The surface this binder covers is largely hydrophobic: a leucine-rich helix beside beta strands that display aromatic side chains, with charged residues around the rim. It belongs to an alpha galactosidase C-terminal beta sandwich domain-containing protein from Rikenellaceae.

The target sequence, possibly one domain of the protein: MNTIRHWIAAAIFACIGSASWGQPSGTGNDDPCAAVRAALRQAGTDSANVVSFGNDELLACLRKGGNAMMLVDDTDAEIWGVGESGAKDDGWIAVFNKSTDTETVFVVSHEEMGLQTCPGNYALLDVLGDSPLRMGQEVKVKPRGVLFIRYRSLD

The starting design, a 67-residue minibinder with three helices: MNPGLVYMIRKIFLLQLGVEFPGISEETIEALAEDSKDIASESSTAEEFVEKSRAYFAEVREILRAQ

Predicted starting complex, target first:
């Protein structure tokens, strides 16, 4: 029991050099779930389902996701697409920036999300940032960072 | 649980630490990945896997913030 906590502390101390832990914080986003719920209502989605969309999408992906497909695997990026079981055009996209020092840009487009055969309107959520996205938006992904997108067809 | 989804979700948990703690070394991330590798196999449900993973990484965050 206490061994796990000691191991974690020891591993962190042994592997971490002396560092200044700074992260710029320009804004507090206190209502990301409200923004997602508003987008879903605009799409005609049942308000009871809004909670699951803006809440715990990692769990939803594990419970309802089909086979994960690797869309991109190159030196700088790893991108996965996951369809939602029982849904025609709903799912998730995970974008991993492999670079240690270079920010990358993910263009939220049908092609980049593997949806080139399913063009149309989608409600889009940046799950980890709790903020809506729009089709065509360019999203910056920090070095060694991750962007996790939930998409739901509005059609 | 689908192994590809488990891999992807584990990677999201691990990489989010790197965003929150930019100075964290790859060696530390790899050590955390090794220490947490059995959470999925020890979990009976997706709910248990996510709950245990969140608890594990919450402890990691507390340790990292205490520095």
């Amino acid at each position: 029991m206490n061994t796990i906590r000691h191991w974690i502390a020891a591993a962190i101390f042994a592997c971490i050099g002396s560092a200044s832990w700074g992260q710029p914080s320009g804004t507090g986003n206190d209502d990301p779930c409200a923004a997602v719920r508003a987008a879903l209502r605009q799409a005609g989605t049942d308000s009871a389902n809004v909670v699951s969309f803006g809440n715990d999408e990692l769990l939803a992906c594990l419970r309802k996701g089909g086979n994960a497909m690797m869309l991109v695997d190159d030196t700088d990026a790893e991108i996965w697409g996951v369809g939602e079981s029982g849904a025609k055009d709903d799912g998730w996209i995970a974008v991993f920036n492999k670079s240690t020092d270079t920010e990358t840009v993910f263009v939220v487009s049908h092609e980049e999300m593997g949806l080139q055969t399913c063009p149309g309107n989608y409600a889009l959520l940046d799950v980890l940032g709790d903020s809506p996205l729009r089709m065509g938006q360019e999203v910056k992904v920090k070095p060694r960072g991750v962007l996790f997108i939930r998409y739901r067809s509005l059609d | 649980m689908n192994p590809g989804l488990v891999y992807m979700i584990r990677k999201i948990f691990l990489l989010q630490l790197g965003v929150e703690f930019p100075g964290i070394s790859e060696e530390t991330i790899e050590a955390l990945a090794e220490d947490s590798k059995d959470i999925a196999s020890e979990s009976s449900t997706a709910e248990e896997f996510v709950e245990k993973s969140r608890a594990y990484f919450a402890e990691v965050r507390e340790i990292l913030r205490a520095q």

At the outset, the binder's first helix lays Leu5, Met8 and Ile12 across the target's Leu58, Leu62, Trp80, Val82 and Phe96. Its third helix covers the target's Leu59 and Leu62. Each candidate below makes one or more replacements in the current lead, the best design so far, and is judged against it. All structures and outcomes here are computed, not measured in a lab.

Tighter or looser binding after L5F?

Prediction: Much looser. In the first helix, binder Leu5 nestles among the target's Cys61, Leu62, Gly65 and Val82. With phenylalanine there, the binder cannot be placed reliably. Both residues are hydrophobic, so the likely problem is shape, with a broad, rigid ring fitting less well than a branched chain. The starting design remains the current lead.

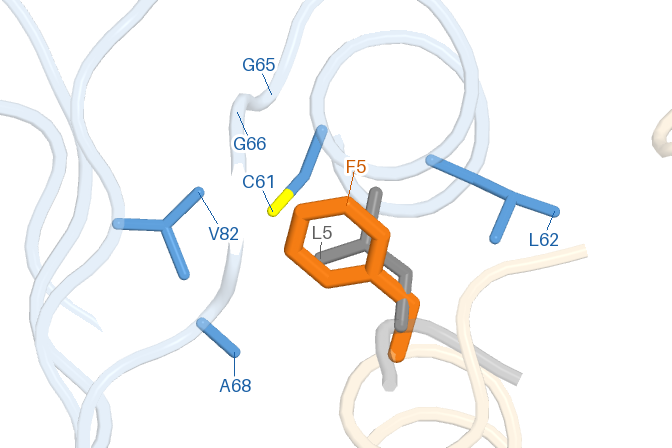
L5F beside target Cys61, Leu62, Gly65 and Val82, with the old side chain in gray, the new one in orange and the target's residues in blue. Dashes in these pictures mark polar contacts in a single prediction; some don't hold up in repeat predictions, and the text doesn't count them.

Is I12L+G23L+Y56V expected to raise or lower affinity?

Prediction: Expected to lower it sharply. Binder Ile12 sits centrally, against target Leu58, Phe96, Leu128 and Phe148. The binder's Gly23 is a loop residue without a stable partner, and its third-helix Tyr56 meets target Ile8. No dependable complex emerges. Altered branching at position 12 or lost loop flexibility could be responsible, but the effects cannot be separated.

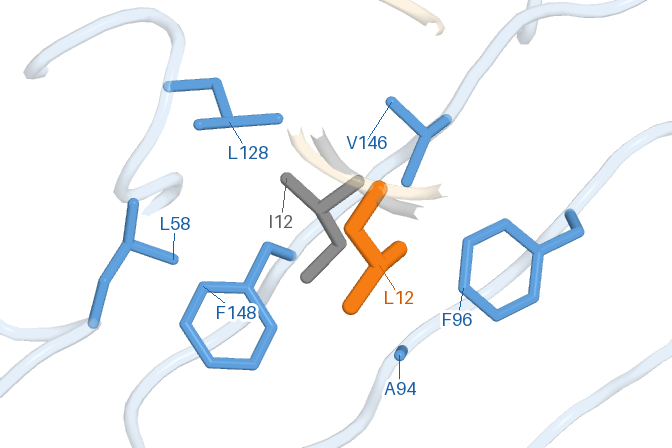
I12L among target Leu58, Phe96, Leu128 and Phe148.

Should I expect F13W+E47Q+E59D to boost binding?

Prediction: No, expect a decline. The binder shifts, and its enlarged ring at position 13 leaves target Leu58 for Phe53. On the third helix, Gln47 hydrogen-bonds to target Arg63, where glutamate made a salt bridge and also touched target Leu59. The shorter Asp59 loses the salt bridge to target Arg5. Weaker charge pairing and rearranged packing may both contribute.

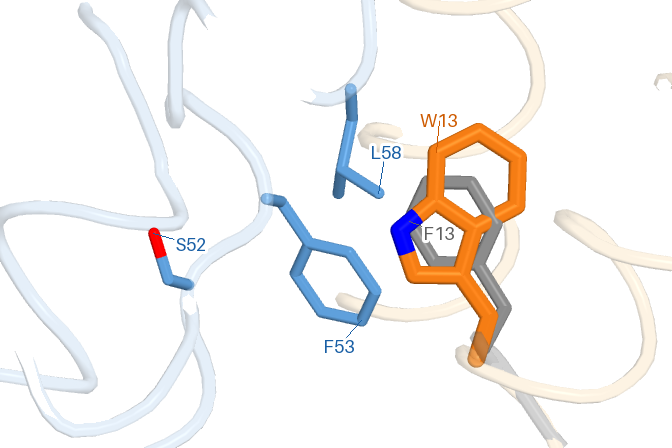
F13W with target Ser52, Phe53 and Leu58.

Does S25W+V50I+E51A make binding tighter or looser?

Prediction: Tighter. In the binder's third helix, Val50 reached only target Leu59, while isoleucine spans Leu58, Leu59 and Leu62. Binder Ala51 settles against target Ala48 and Phe53, where glutamate had no lasting contact. In the loop, Ser25 grazed target Cys15 and Trp25 just grazes target Arg144. Fuller hydrophobic packing is a plausible cause, though the binder also shifts and no replacement is tested alone. This becomes the current lead.

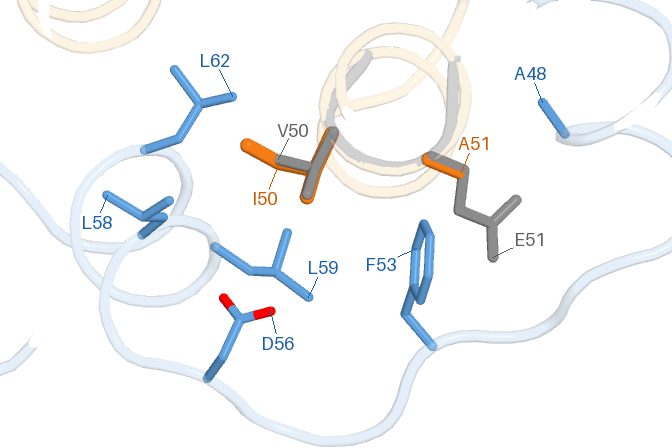
V50I and E51A with target Ala48, Phe53, Leu58, Leu59 and Leu62.

Is I29T+E47R+Y56M expected to enhance or reduce affinity?

Prediction: Expected to reduce it greatly. Binder Glu47 pairs with target Arg63, so arginine would put like charges together. The binder's Tyr56 now rests on target Leu40, while its second-helix Ile29 has no consistent partner. Repulsion is a reasonable suspect, but the candidate yields no trustworthy bound structure to check it against.

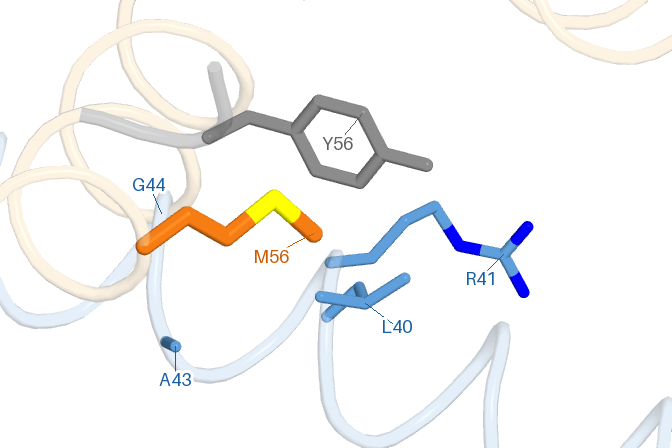
Y56M near target Leu40, Arg41, Ala43 and Gly44.

Should I expect a boost from A46M?

Prediction: No, expect a steep decline. Ala46, on the binder's third helix, lies against target Leu62 and Arg63. With methionine, the binder's placement becomes uncertain. The two helices probably approach closely enough here that a methyl group fits and a long side chain does not.

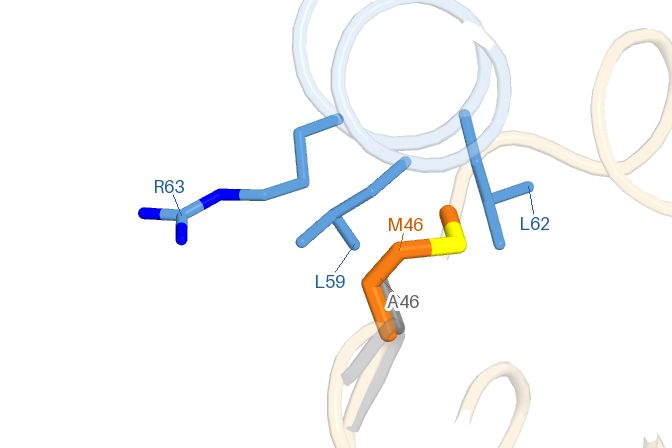
A46M beside target Leu59, Leu62 and Arg63.

Tighter or looser binding with G4I?

Prediction: Tighter. Lacking a side chain, Gly4 in the binder's first helix hardly reaches target Ala68. Isoleucine leans on both Ala68 and Trp80 of the target, and binder Tyr7 regains a hydrogen bond to target Glu78. The gain may come from covering exposed hydrophobic surface, and replacing glycine could also steady the helix. G4I joins the current lead.

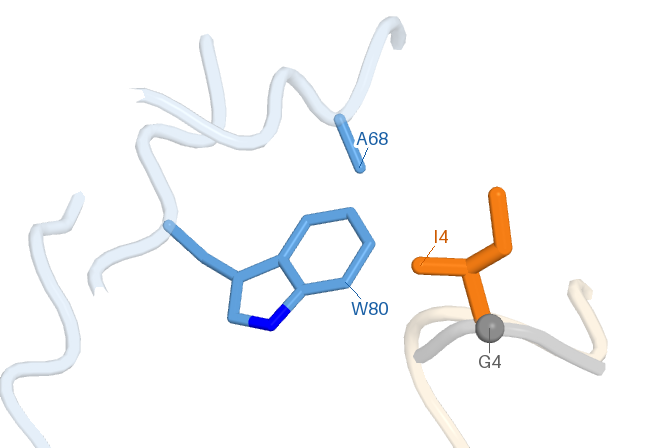
G4I with target Ala68 and Trp80.

Is Q16F expected to be affinity-enhancing or affinity-reducing?

Prediction: Expected to be strongly reducing. First-helix Gln16 touches target Leu128. Phenylalanine keeps that contact and adds target Val146, while binder Tyr7 loses its packing against target Glu78. These small differences do not explain so large a drop, a reminder that an added hydrophobic contact is no guarantee.

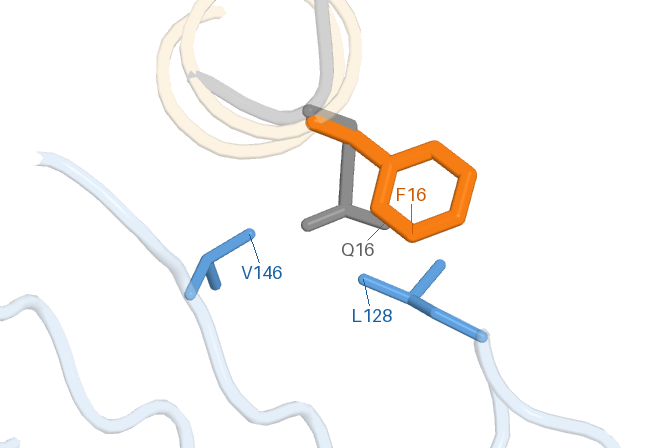
Q16F with target Leu128 and Val146.

Is I12Y+Y56M+L64Y likely to boost binding?

Prediction: No, expect a large decline. In the current lead, third-helix Tyr56 and Leu64 make no regular contact with the target, whereas binder Ile12 is surrounded by target Leu58, Phe96, Leu128 and Phe148. Tyrosine would bring bulk and a polar hydroxyl into that greasy site. This makes I12Y the natural suspect, although it is not isolated and no convincing complex is found.

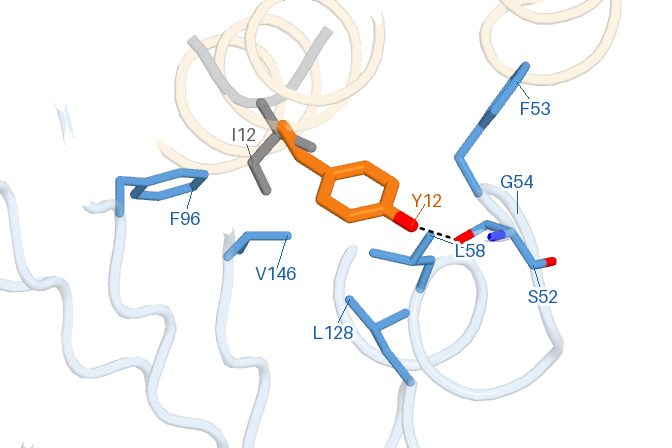
I12Y with target Phe53, Leu58, Phe96, Leu128 and Val146.

Tighter or looser binding after K11E+W25V+I50R?

Prediction: Far looser. Binder Lys11, in the first helix, forms a salt bridge with target Glu78 and lies along target Phe96, so glutamate would face a like charge. Arginine at position 50 would push a charge into the target's leucine patch, and valine removes the loop tryptophan now touching target Trp21. Any of these could hurt, and the modelled binder finds no definite position.

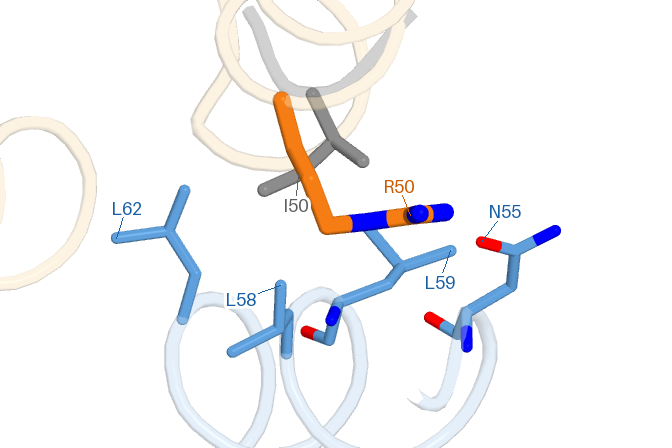
I50R with target Asn55, Leu58, Leu59 and Leu62.

Is V6R expected to raise or lower affinity?

Prediction: Expected to lower it a great deal. Valine and arginine alike only brush target Leu62 from this first-helix position. Elsewhere, binder Asp35 and Asp38 gain salt bridges to target Arg41, but binder Ile12 loses target Leu58 and binder Glu59 loses target Arg5. The local contacts offer no explanation, so the harm may be indirect.

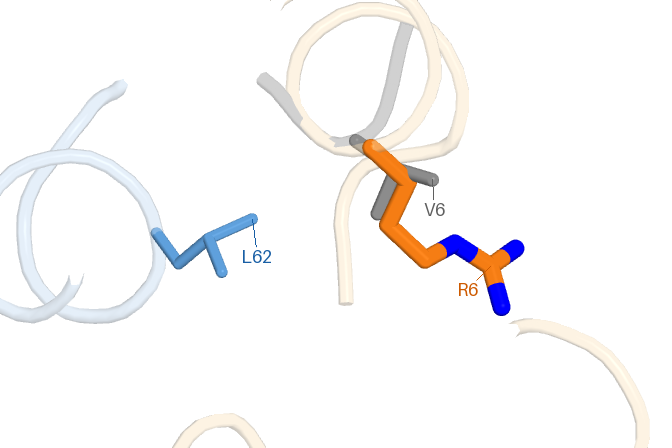
V6R next to target Leu62.

Should I expect Q16H+E20P+E42S to boost binding?

Prediction: No, expect a decline. Binder His16 touches target Leu128 as glutamine did, and positions 20 and 42 have no firm contact before or after. Yet the binder shifts, losing the links from its Tyr7 to target Glu78 and its Glu59 to target Arg5. Proline cannot donate a backbone hydrogen bond and might distort the first helix at position 20, though its share of the loss is unknown.

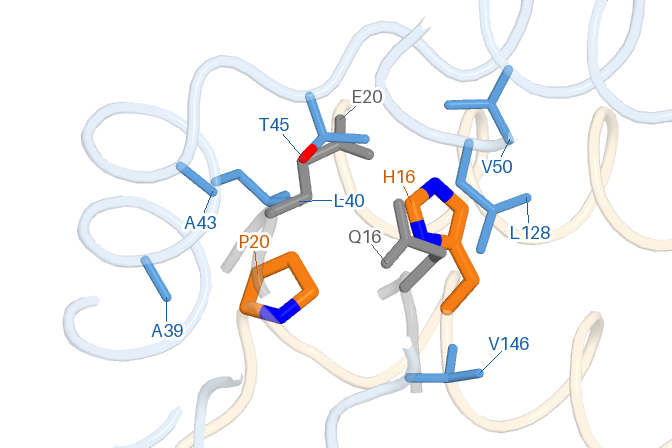
Q16H and E20P with target Leu40, Ala43, Leu128 and Val146.

Does W25L tighten or loosen binding?

Prediction: Neither, really. The binder's loop Trp25 rests against target Trp21, while leucine merely skims target Ile16. Giving up the aromatic contact at no clear cost suggests that it carries little of the interface. The current lead keeps its tryptophan.

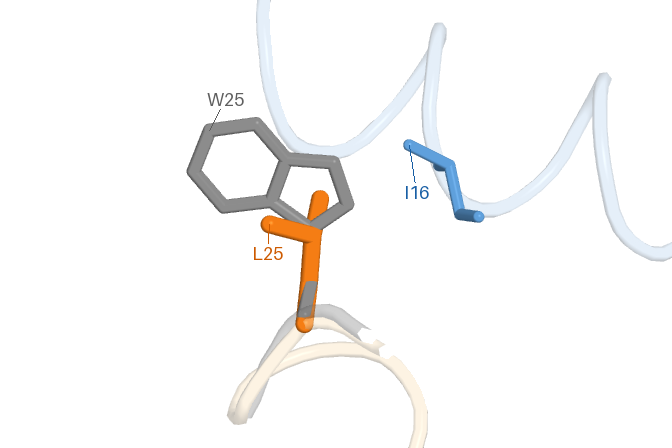
W25L near target Ile16.

Is L15F expected to enhance or reduce affinity?

Prediction: Expected to enhance it. First-helix Leu15 touches target Phe96 and Val146. Phenylalanine retains these and extends to the target's Lys98, Arg144 and Gly145. The binder shifts, bringing its Ile12 onto target Val146 while its Tyr7 lets go of target Glu78. A flat ring seems well suited to covering this stretch of sheet and its edge. L15F is carried forward.

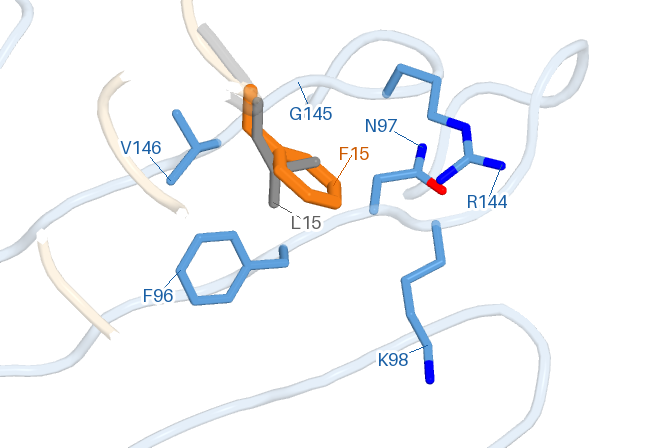
L15F with target Phe96, Lys98, Arg144, Gly145 and Val146.

Should I expect a boost from L5I+V19S+T28E?

Prediction: No, expect no real change. Binder Ile5 keeps leucine's contacts with target Leu62, Gly65 and Val82 and adds Cys61. Farther along the first helix, Ser19 meets target Lys142, which valine only brushed. Second-helix position 28 trades target Ile12 for target Trp7 as the binder shifts. The effects may be small or may cancel, and none of the replacements is adopted from this candidate.

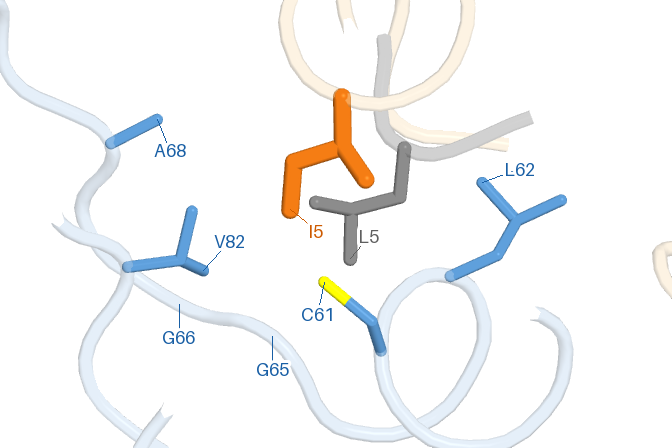
L5I among target Cys61, Leu62, Gly65 and Val82.

Tighter or looser binding after M8I+E26D+D35M?

Prediction: About the same. Binder Met8 reaches target Trp80, Val82, Ala94 and Phe96, but the shorter isoleucine retains only Trp80. On the second helix, Asp26 preserves the salt bridge to target Arg144, and Met35 finds target Val36 and Arg37, where aspartate had no steady partner. New packing may offset what position 8 gives up. The current lead stands.

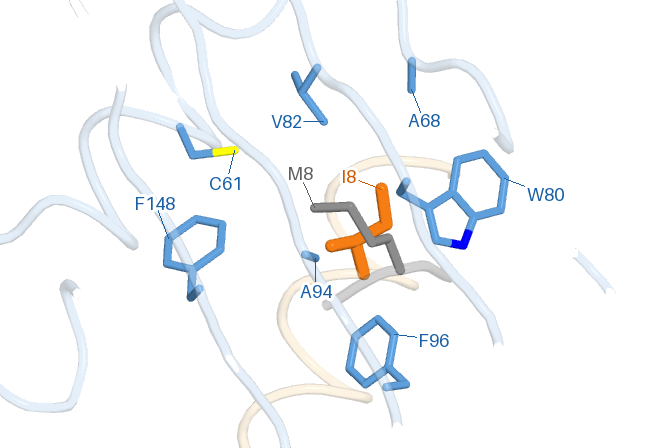
M8I with target Trp80, Val82, Ala94 and Phe96.

Is M8W+E47Q+R54F expected to be affinity-enhancing or affinity-reducing?

Prediction: Expected to be severely reducing. Tryptophan may be too bulky for the space that flexible Met8 fills between target Trp80 and Phe96. The other replacements remove the charges that pair binder Glu47 with target Arg63 and binder Arg54 with target Asp56. No reliable arrangement is found, and crowding cannot be told apart from lost salt bridges.

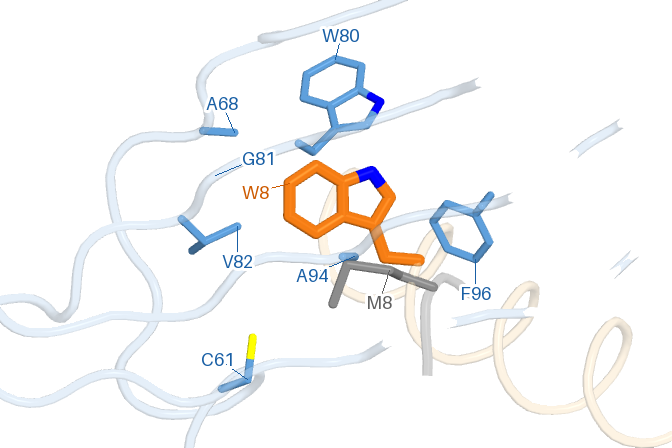
M8W with target Ala68, Trp80, Val82, Ala94 and Phe96.

Should I expect V19S+T28E+K52R to boost binding?

Prediction: Yes, a boost is likely. Binder Ser19 again lies against target Lys142, where a small polar residue may suit the charged rim better than valine. Glu28 gives up threonine's contact with target Ile12, and third-helix position 52 has no stable partner as lysine or arginine. The contacts do not really explain the gain. Since V19S+T28E was neutral alongside L5I, either K52R helps or L5I masked a benefit, or both. This candidate becomes the current lead.

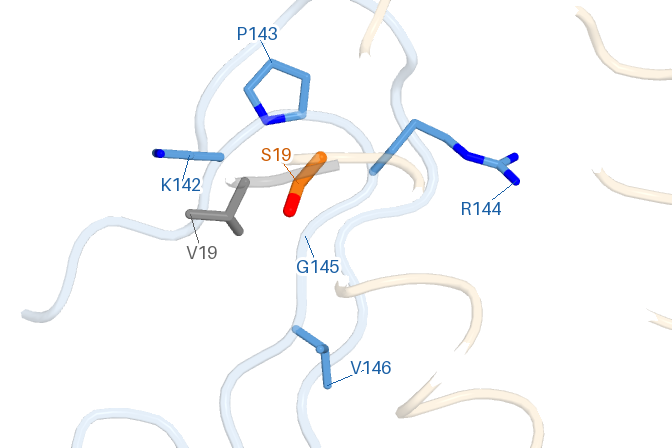
V19S beside target Lys142, Pro143, Arg144 and Gly145.

Tighter or looser binding with L5F+I29V+I50L?

Prediction: Looser. Binder Phe5 keeps target Gly65 and Val82 but leaves Leu62 for Gly66 and Ala68. Binder Leu50 covers the same target leucines as isoleucine, and Val29 loses a faint touch on target Arg144. Elsewhere, binder Ile12 parts from target Leu58, although some hydrogen bonds are gained. L5F did badly on its own earlier, which makes the ring the likeliest cause, without ruling out the others.

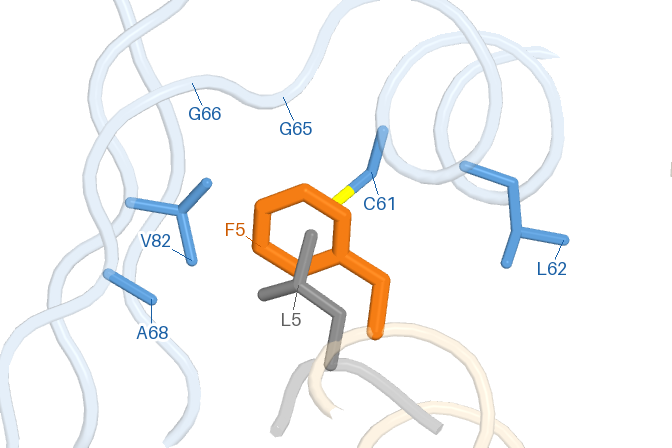
L5F with target Leu62, Gly65, Gly66, Ala68 and Val82.

The best design overall carries G4I+L15F+V19S+S25W+T28E+V50I+E51A+K52R. It is predicted to bind far better than the starting design, and its interface is modelled with confidence.

Its sequence: MNPILVYMIRKIFLFQLGSEFPGIWEEEIEALAEDSKDIASESSTAEEFIARSRAYFAEVREILRAQ

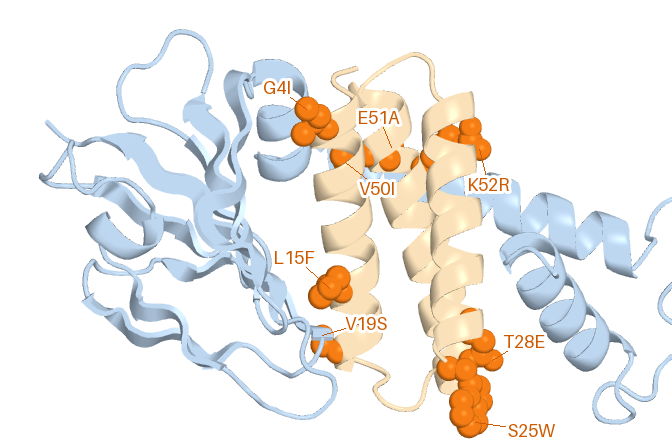
The whole final complex, with the target in pale blue, the binder in pale orange and the side chains that differ from the start as orange spheres.

For this target, the predictions favor a first helix with a closely fitted hydrophobic face. The clearest gains, each tested alone, are binder Ile4 against target Trp80 and binder Phe15 over target Phe96 and Val146. Between them, the favored pattern is a branched aliphatic residue at position 5, methionine at 8 (isoleucine was tolerated alongside other changes) and isoleucine at 12. On the third helix, a small Ala46 and a hydrophobic Ile50 suit the target's leucine patch.

Around that core, the favored design pairs its Lys11, Glu26 and Arg54 with the target's Glu78, Arg144 and Asp56, respectively, though none of these salt bridges was tested in isolation. It also keeps Glu47, since every candidate replacing it fared worse. The predictions argue against phenylalanine at binder positions 5 and 16, arginine at 6 and methionine at 46. More tentatively, because the evidence comes from combined replacements, they discourage large aromatics at 8 and 12, proline at 20, a charge at 50 and reversed charges at 11 and 47.